# A minibinder for a DUF7344 domain-containing protein

The target was a DUF7344 domain-containing protein from Halovivax.

Target sequence: MTQAYPHPTIELTDQRDLTDSERYRLLSSERRRRVLAILANRPGPVSCDELATMLVAEMGGNEATDETHREVTISLHHTHLPMLDDLGVVTYDPTANVVVHESH

Starting binder: NSSSSKSTKKYLKHGLKPLKKAEKILRKIDDDDDDDADAFLSLSKEDRIYLKVLLEDLQEWLDLFEDKKSSKTYKKFKNIVKRLKKVIYASQ

Computed backbone of the complex, before any changes:
Amino acid sequence: MTQAYPHPTIELTDQRDLTDSERYRLLSSERRRRVLAILANRPGPVSCDELATMLVAEMGGNEATDETHREVTISLHHTHLPMLDDLGVVTYDPTANVVVHESH
Amino acid sequence: NSSSSKSTKKYLKHGLKPLKKAEKILRKIDDDDDDDADAFLSLSKEDRIYLKVLLEDLQEWLDLFEDKKSSKTYKKFKNIVKRLKKVIYASQ
Repeated sequence: MTQAYPHPTIELTDQRDLTDSERYRLLSSERRRRVLAILANRPGPVSCDELATMLVAEMGGNEATDETHREVTISLHHTHLPMLDDLGVVTYDPTANVVVHESH
Repeated sequence: NSSSSKSTKKYLKHGLKPLKKAEKILRKIDDDDDDDADAFLSLSKEDRIYLKVLLEDLQEWLDLFEDKKSSKTYKKFKNIVKRLKKVIYASQ
């Protein structure tokens, strides 16, 4: 039996750690998995634009177009980084467009 | 206690951000006639790129939560995805 989670003398509703189901769904997105893998290898803040560059580079040279880069950047900014931030696995500043991996 | 209650609400909350962005852009071309292609092309280049990207992201969300297809929120996402496809592909 695992240690009893110190239930929540504090209300842990929406701020609980991810359930296994939530983690699975998070990880079923290949893009989000690649984002987390890149960020785990980089200490400190990464800009959304730089992250998009690294994602596009992983796709191979034939996929590395300016249009693809722009599309990936928009998707990171509006969808993936906010989702990862609210799930607590990164911290994303959408004004500065900078993300930091949450090491736990 | 249902697995659909809290964890689904959290994911639905995040899906609401791209949904609201898509709705905001679609409102700029909110007309009720059949010139969707012209309406899409009247958007700025940035807004057109946004709609294409948000369509992909929202479609992925629908695929991930197919087991929730009876929920009111899923149906809202599906309706927005339908509108995005109609508008975007009418201009393609």

All structures and binding outcomes described here were predicted by computation, and none was measured in an assay.

## The central helices

Trial 1 introduced P18V/D57Y/E60R/D67N into the starting design, the initial baseline. Binder P18 grazed target H78 and T79, D57 hydrogen-bonded to target S75 and T79, and E60 and D67 formed salt bridges with target R32 and R25, respectively. For this variant, the predicted strength of binding shrank sharply. No reliable binding arrangement emerged. Removing three carboxylates, and placing an arginine opposite R32, probably undid the polar pairing.

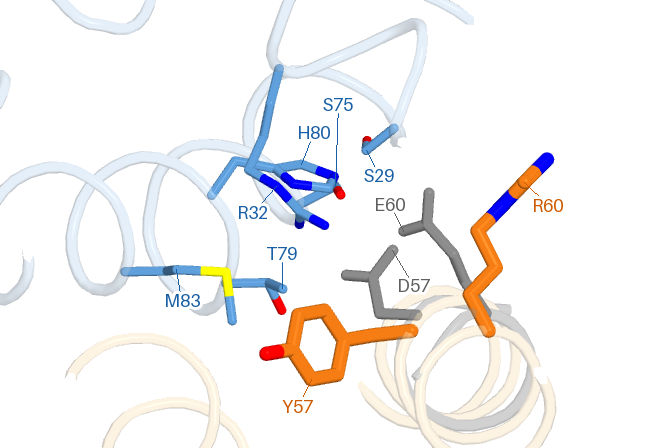
D57Y and E60R near target S29, R32, S75 and T79, with old side chains in gray, new ones in orange and target residues in blue. The close-ups each come from a single predicted structure, whose polar contacts are dashed; the description keeps to bonds found in a majority of the models.

Trial 2 tested K13G/P18E/I49L/L64Y. Binder K13 had no lasting partner, P18 lay at the edge of target H78 and T79, I49 rested against target R70, and the L64 backbone hydrogen-bonded to target R25. The combination probably impaired binding severely. The binder could not be placed with confidence. Glycine may have loosened its first helix, or tyrosine crowded the interface, but the effects could not be separated.

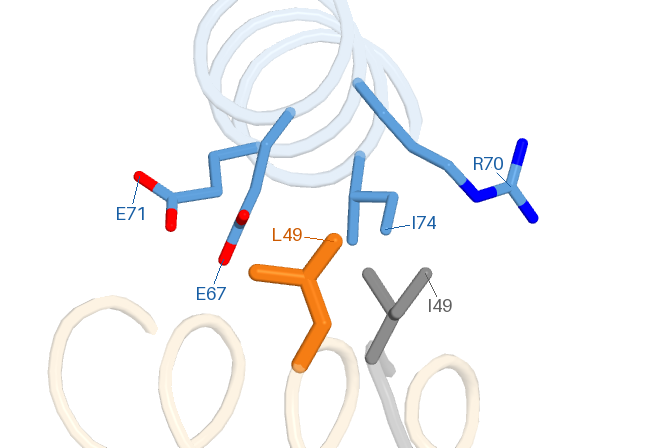
I49L beside target E67, R70, E71 and I74.

Trial 3 made the single mutation H14N. The histidine lay against target D86 and hydrogen-bonded both to it and to the backbone of target P82. The predicted affinity conferred by H14N trailed that of the baseline by a wide margin. Asparagine kept no stable contact, and the binder shifted, bringing its W61 against target M83. Although it can form hydrogen bonds, asparagine apparently lacked the reach and shape of the imidazole ring.

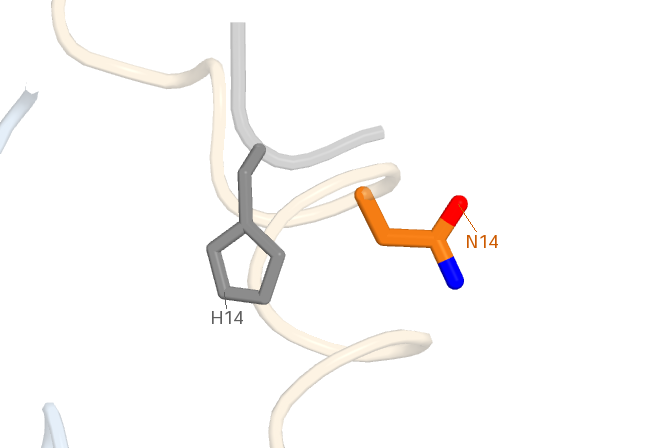
H14N, with no target residue near enough to be drawn.

Trial 4 combined K10R/I49V/V53I. Binder K10 brushed target D86, I49 met target R70, and V53 nestled among target E71, I74 and S75. The computed call was that binding was far down. No dependable complex was obtained. Each mutation was chemically conservative, so the fit along the binder's third helix may be sensitive to a single methyl group, although K10R could also have contributed.

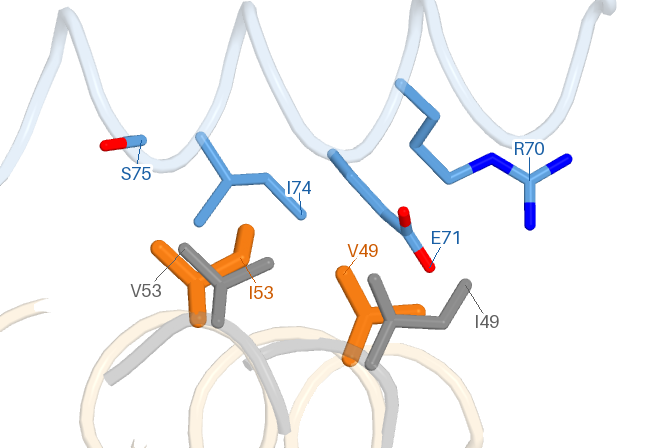
V53I and I49V opposite target R70, E71, I74 and S75.

## The end of the third helix and the adjoining loop

Trial 5 tested E66I, at a binder loop position with no persistent target contact. The variant was flagged as probably looser than the baseline. Isoleucine found no partner either, while the binder moved so that I49, D57 and W61 gained packing against target E67, S75 and M83, respectively. These contacts did not explain the decline.

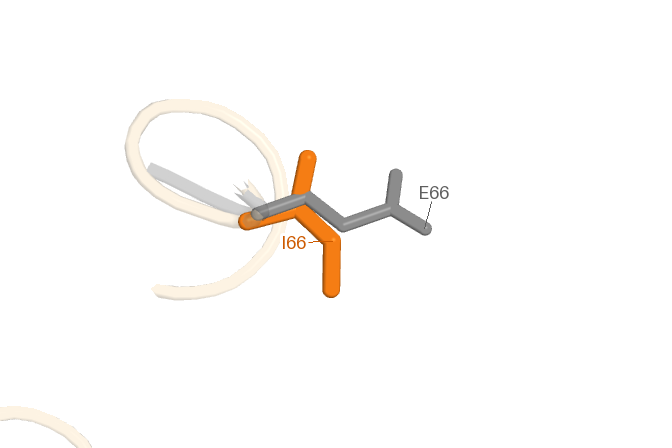
E66I, with no target residue within drawing range.

Trial 6 introduced S3K/T8M/L64I/S70K. Of these binder residues, only L64 held the target steadily, through its backbone hydrogen bond to R25. Predicted affinity went up, and the variant became the baseline. In a shifted arrangement, I64 kept that bond and packed against target R25 and L26, M8 reached target R16, and binder F65 settled on target L18. Neither new lysine engaged the target. Added nonpolar contact was the likely benefit, though no single mutation could be credited.

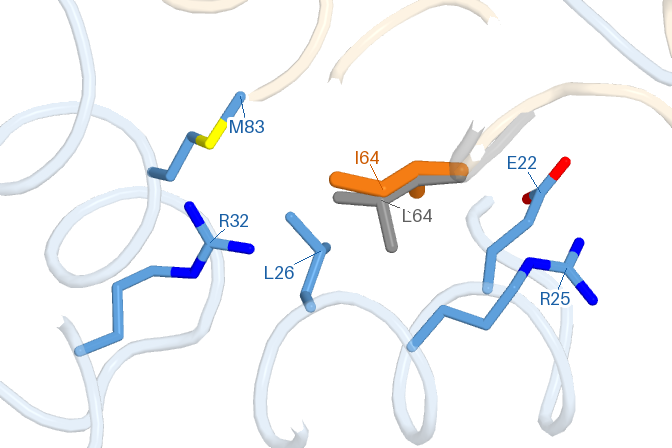
L64I among target E22, R25, L26 and M83.

Trial 7 tested K21E/K68F/T73S. Binder K21 lay against target H78, K68 formed a salt bridge with target E22, and T73 just reached target D14. The computed strength of binding fell steeply. No credible placement was found. Losing both lysines removed an ion pair and made the binder more negative, which may have been unfavorable against an acidic target.

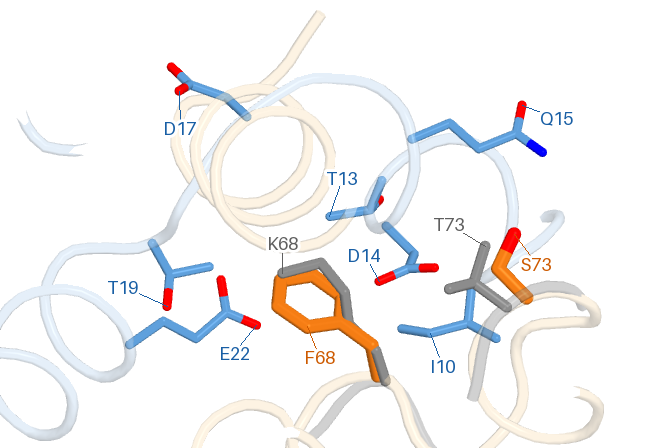
K68F and T73S near target T13, D14, Q15 and E22.

Trial 8 joined the same two lysine mutations to others in Y11V/P18L/K21E/K68F. Besides the lysines' contacts with target H78 and E22, binder Y11 skimmed target D86, and P18 skimmed target H78 and T79. The set probably weakened binding. The binder shifted: V11 gained packing and a backbone hydrogen bond with target D86, and F68 lay against target I10, E11, L12 and R16. L18 of the binder remained peripheral, E21 had no partner, and H14 lost its packing on target D86. The new contacts apparently did not repay those surrendered.

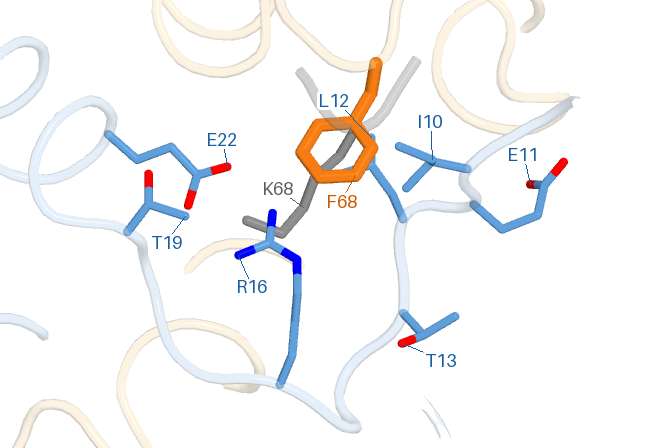
K68F near target I10, E11, L12, R16 and E22.

Trial 9 tested P18V/F65L/K68F. Binder P18 grazed target H78 and T79, F65 covered target L18 and E22, and K68 paired with target E22. Modelled affinity fell short of the baseline's. V18 packed against target H78 and F68 against target L12 and R16, but L65 only brushed target L12. The binder moved, and its H14, K21 and I64 each lost packing. Giving up the ring at 65 and the charge at 68 plausibly outweighed the gains.

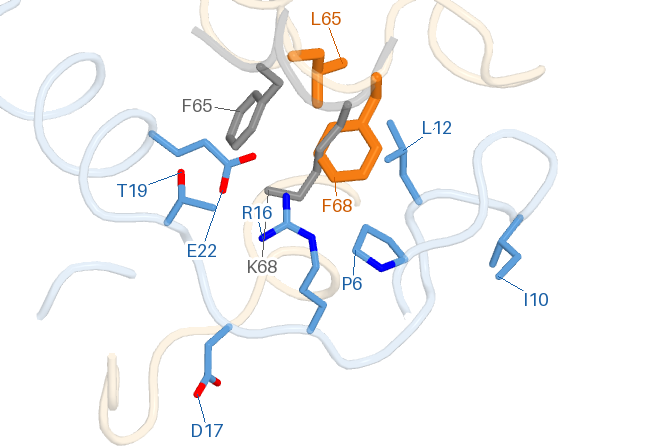
K68F and F65L near target L12, R16 and E22.

## The first helix and its neighbors

Trial 10 combined Y11I/P18V/L54F. All three binder residues had only glancing contacts, Y11 with target D86, P18 with target H78 and T79, and L54 with target H78. Here the prediction was that binding was far up, and the variant became the baseline. I11 packed against target L26, M83 and D86, while V18 and F54 both met target H78. In the accompanying shift, binder M8 and L12 gained packing, while H14, Y50 and I64 lost some. Closer nonpolar fit probably accounted for the gain, and replacing proline may have regularized the helix. P18V had also appeared in two rejected variants, so it did not ensure improvement.

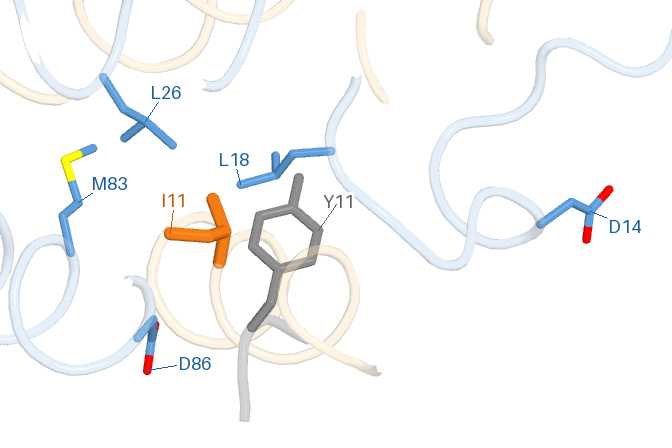
Y11I among target L18, L26, M83 and D86.

Trial 11 introduced K3N/E46L/D57S/F65Y. Binder K3 hydrogen-bonded to the backbone of target D85, E46 paired with target R70, D57 bonded to target S75 and T79, and F65 lay across target L12, L18 and E22. The variant was flagged as probably much looser than the baseline. N3 lost contact, L46 met R70 without a salt bridge, S57 held only T79, and Y65 only E22. The binder shifted, and its M8 left target L12, Q15 and R16. Several losses probably added up.

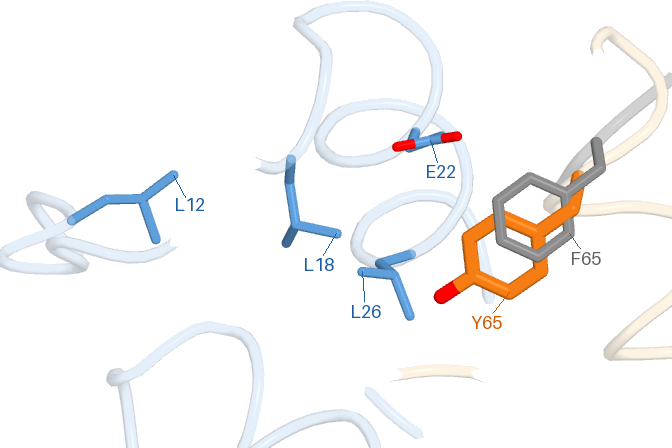
F65Y beside target L12, L18, E22 and L26.

Trial 12 tested K3S/L12K/Y50D. Binder K3 bonded to the target D85 backbone, binder L12 rested on target L12 and T13, and Y50 packed against target I74 while hydrogen-bonding to target R70. Predicted affinity went down sharply. S3 and K12 had no stable partners, and binder M8 again lost packing. D50 formed a salt bridge with R70, and binder K6 and S7 gained hydrogen bonds to target D17, but these polar links seemed poor substitutes for buried nonpolar surface.

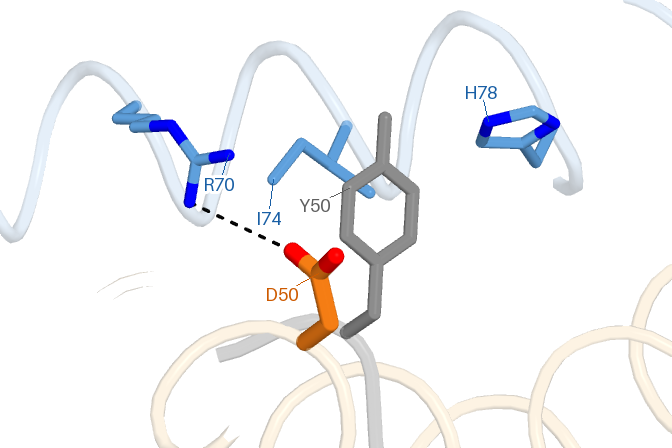
Y50D opposite target R70, I74 and H78.

Trial 13 combined I11F/L12Q/E46W/I64E. Binder I11 touched target L26, M83 and D86, binder L12 touched target L12 and T13, and E46 paired with target R70. I64 packed against target E22, L26 and M83, and its backbone bonded to target R25. The expected strength of binding dropped greatly. No trustworthy complex resulted. A carboxylate facing L26 and M83, close to E22, was one plausible cause, alongside the added bulk at 11 and the lost ion pair.

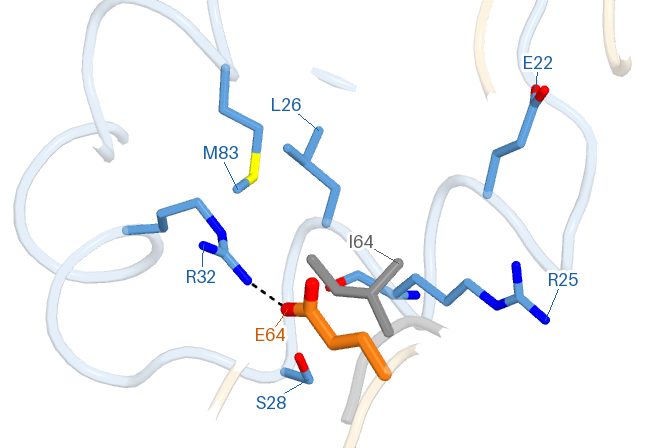
I64E among target E22, R25, L26 and M83.

Trial 14 tested K6R/K10M/E66M. Binder K6 skirted target R16 and D17, K10 lay against target D86, and E66 by now packed against target R25 and formed a salt bridge with it. The mutations probably made no appreciable difference to binding, and the baseline was retained. R6 stayed marginal, while M10 and M66 preserved the packing. The charges at 10 and 66 therefore seemed dispensable, unless opposing effects cancelled.

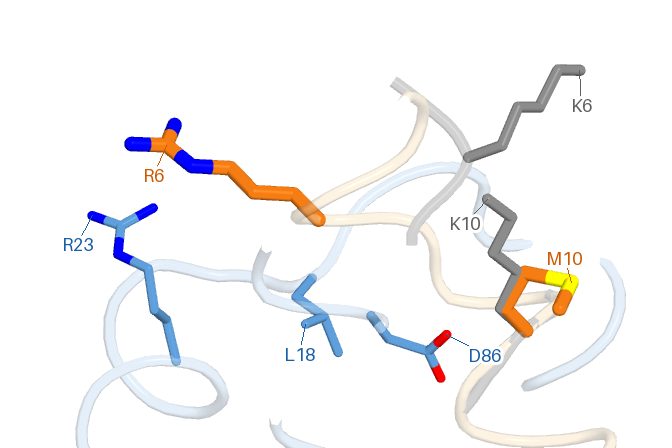
K6R and K10M near target L18, R23 and D86.

## The target's N-terminal loop and the charged flanks

Trial 15 introduced S7D/M8Q/V18N/F65N. Binder S7 brushed target R16, L18 and D86, and M8 spread across target L12 and Q15 through L18. V18 met target H78, and F65 met target L12, L18 and E22. The predicted affinity lay far below the baseline's. The binder had no well-defined position. Three nonpolar contact residues had become amides, and an aspartate had been placed near target D86, both likely liabilities.

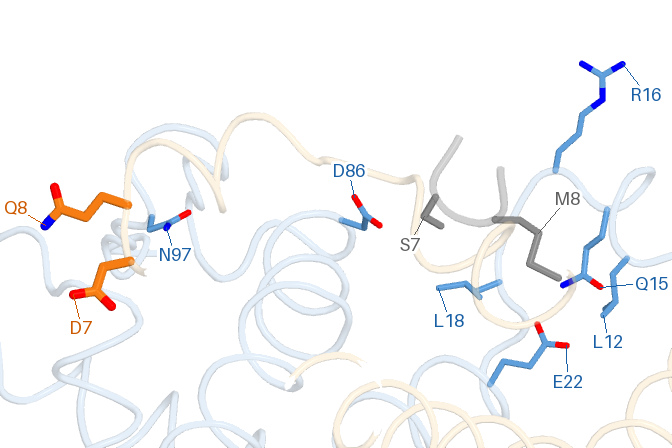
M8Q and S7D near target L12, R16, L18 and D86.

Trial 16 tested M8R/V53W/K68Q/K70V. Binder M8 lay along the target's loop, V53 fitted among target E71, I74 and S75, K68 engaged target L12, Q15 and E22, and K70 was free. The computed verdict was that binding was down heavily. R8 paired with target E22 but approached the like-charged target R16, Q68 barely reached R16, and V70 stayed free. W53 met a different surface, including target R31, L55, M59 and V72, and binder K10 and I11 lost their packing on target D86. The large indole may have forced the binder out of register.

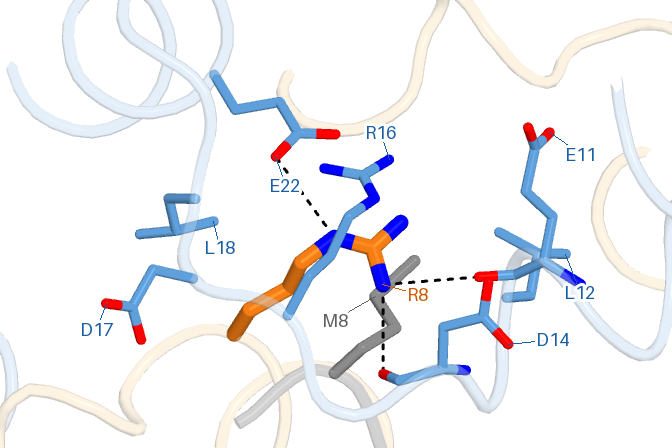
M8R near target R16, D17, L18 and E22.

Trial 17 made the single mutation S7T, where the serine only grazed target R16, L18 and D86. The variant was flagged as probably tighter and became the baseline. T7 and I11 of the binder both packed against target L18, binder S4 formed a backbone-to-backbone hydrogen bond with it, and Y50 regained target H78. Meanwhile, I11 left target L26 and M83, and M8 left target Q15. Threonine's extra methyl group probably helped seat the helix on L18.

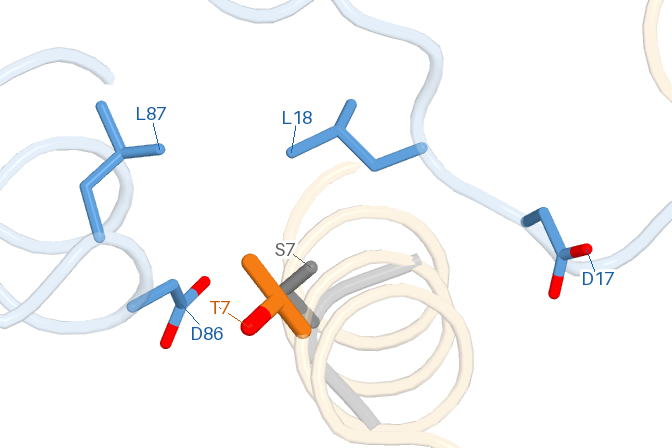
S7T beside target D17, L18, D86 and L87.

Trial 18 tested E60K, at the glutamate that formed a salt bridge with target R32. Predicted affinity went down drastically. No convincing complex remained. The reversal presumably turned attraction into repulsion, in agreement with the result for the variant containing E60R in trial 1.

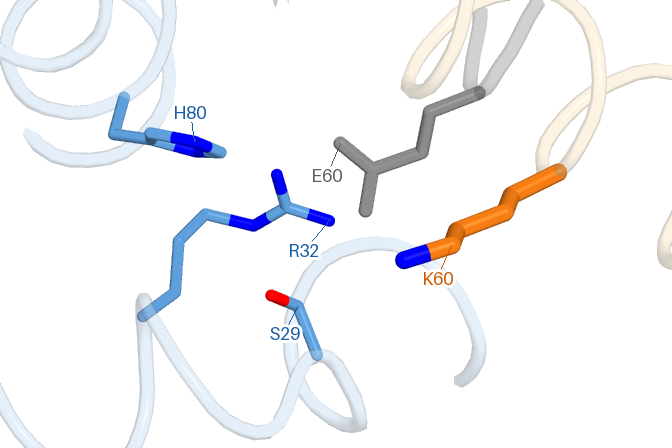
E60K near target S29, R32 and H80.

Trial 19 combined M8K/K45F/F65I. Binder M8 rested on target R16, D17 and L18, K45 brushed target E67, and F65 covered target L18 and E22. The modelled strength of binding shrank substantially. K8 kept L18 and paired with E22, and F45 packed against E67, but I65 had no lasting contact. Binder S4 and I11 lost their hold on target L18, and Y50 its hold on target H78. Despite new packing by binder T7 and W61, loosening the cluster around L18 was the likely cost.

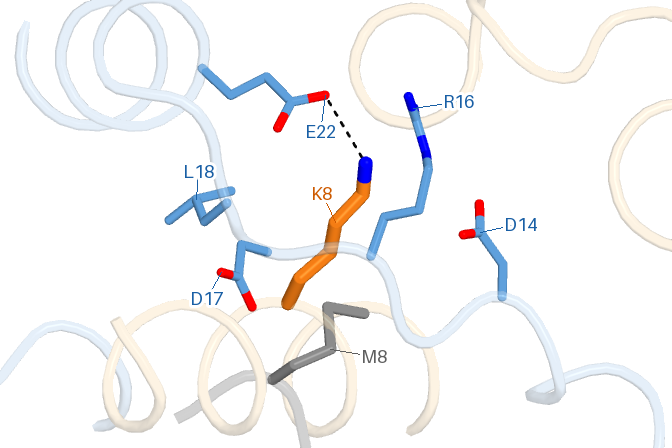
M8K near target R16, D17, L18 and E22.

## What the target favors

The best design came from trial 17 and carried S3K/S7T/T8M/Y11I/P18V/L54F/L64I/S70K. Its interface was predicted with confidence, and its computed binding far surpassed that of the starting design.

Final binder: NSKSSKTMKKILKHGLKVLKKAEKILRKIDDDDDDDADAFLSLSKEDRIYLKVFLEDLQEWLDIFEDKKKSKTYKKFKNIVKRLKKVIYASQ

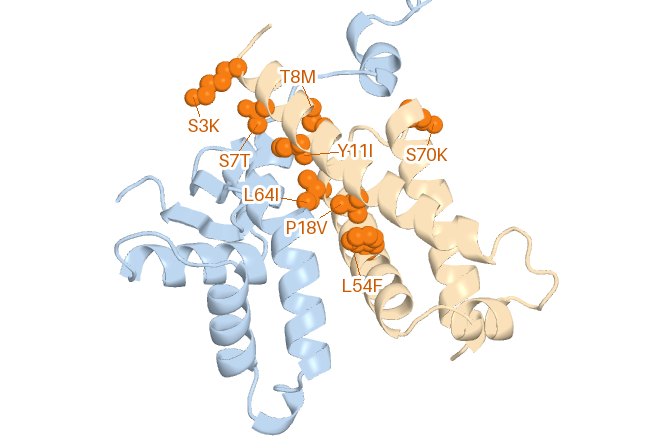
The whole final complex, with the target in pale blue, the binder in pale orange and side chains that differ from the start as orange spheres.

The predictions favored nonpolar packing around target L18, supplied by binder T7, M8, I11 and F65, with I64 against target R25 and L26. Along the target helix bearing I74 and H78, they favored a compact valine at binder position 53, isoleucine at 49, aromatic rings at 50 and 54, and V18 and K21 beside H78. Among the polar contacts, single mutations supported histidine at 14, facing target P82 and D86, and glutamate at 60, facing target R32. Combined mutations gave less direct support for D57 at target S75 and T79, E46 at target R70, and K68 at target E22.

The predictions argued against a positive charge at binder position 60 and asparagine at 14. Less certainly, they disfavored polar or charged replacements for M8, extra bulk at 53, an acid at 64, and any tested replacement for F65 or K68. New salt bridges did not rescue variants that gave up nonpolar packing, and the favored designs added such packing while keeping the central polar pairs.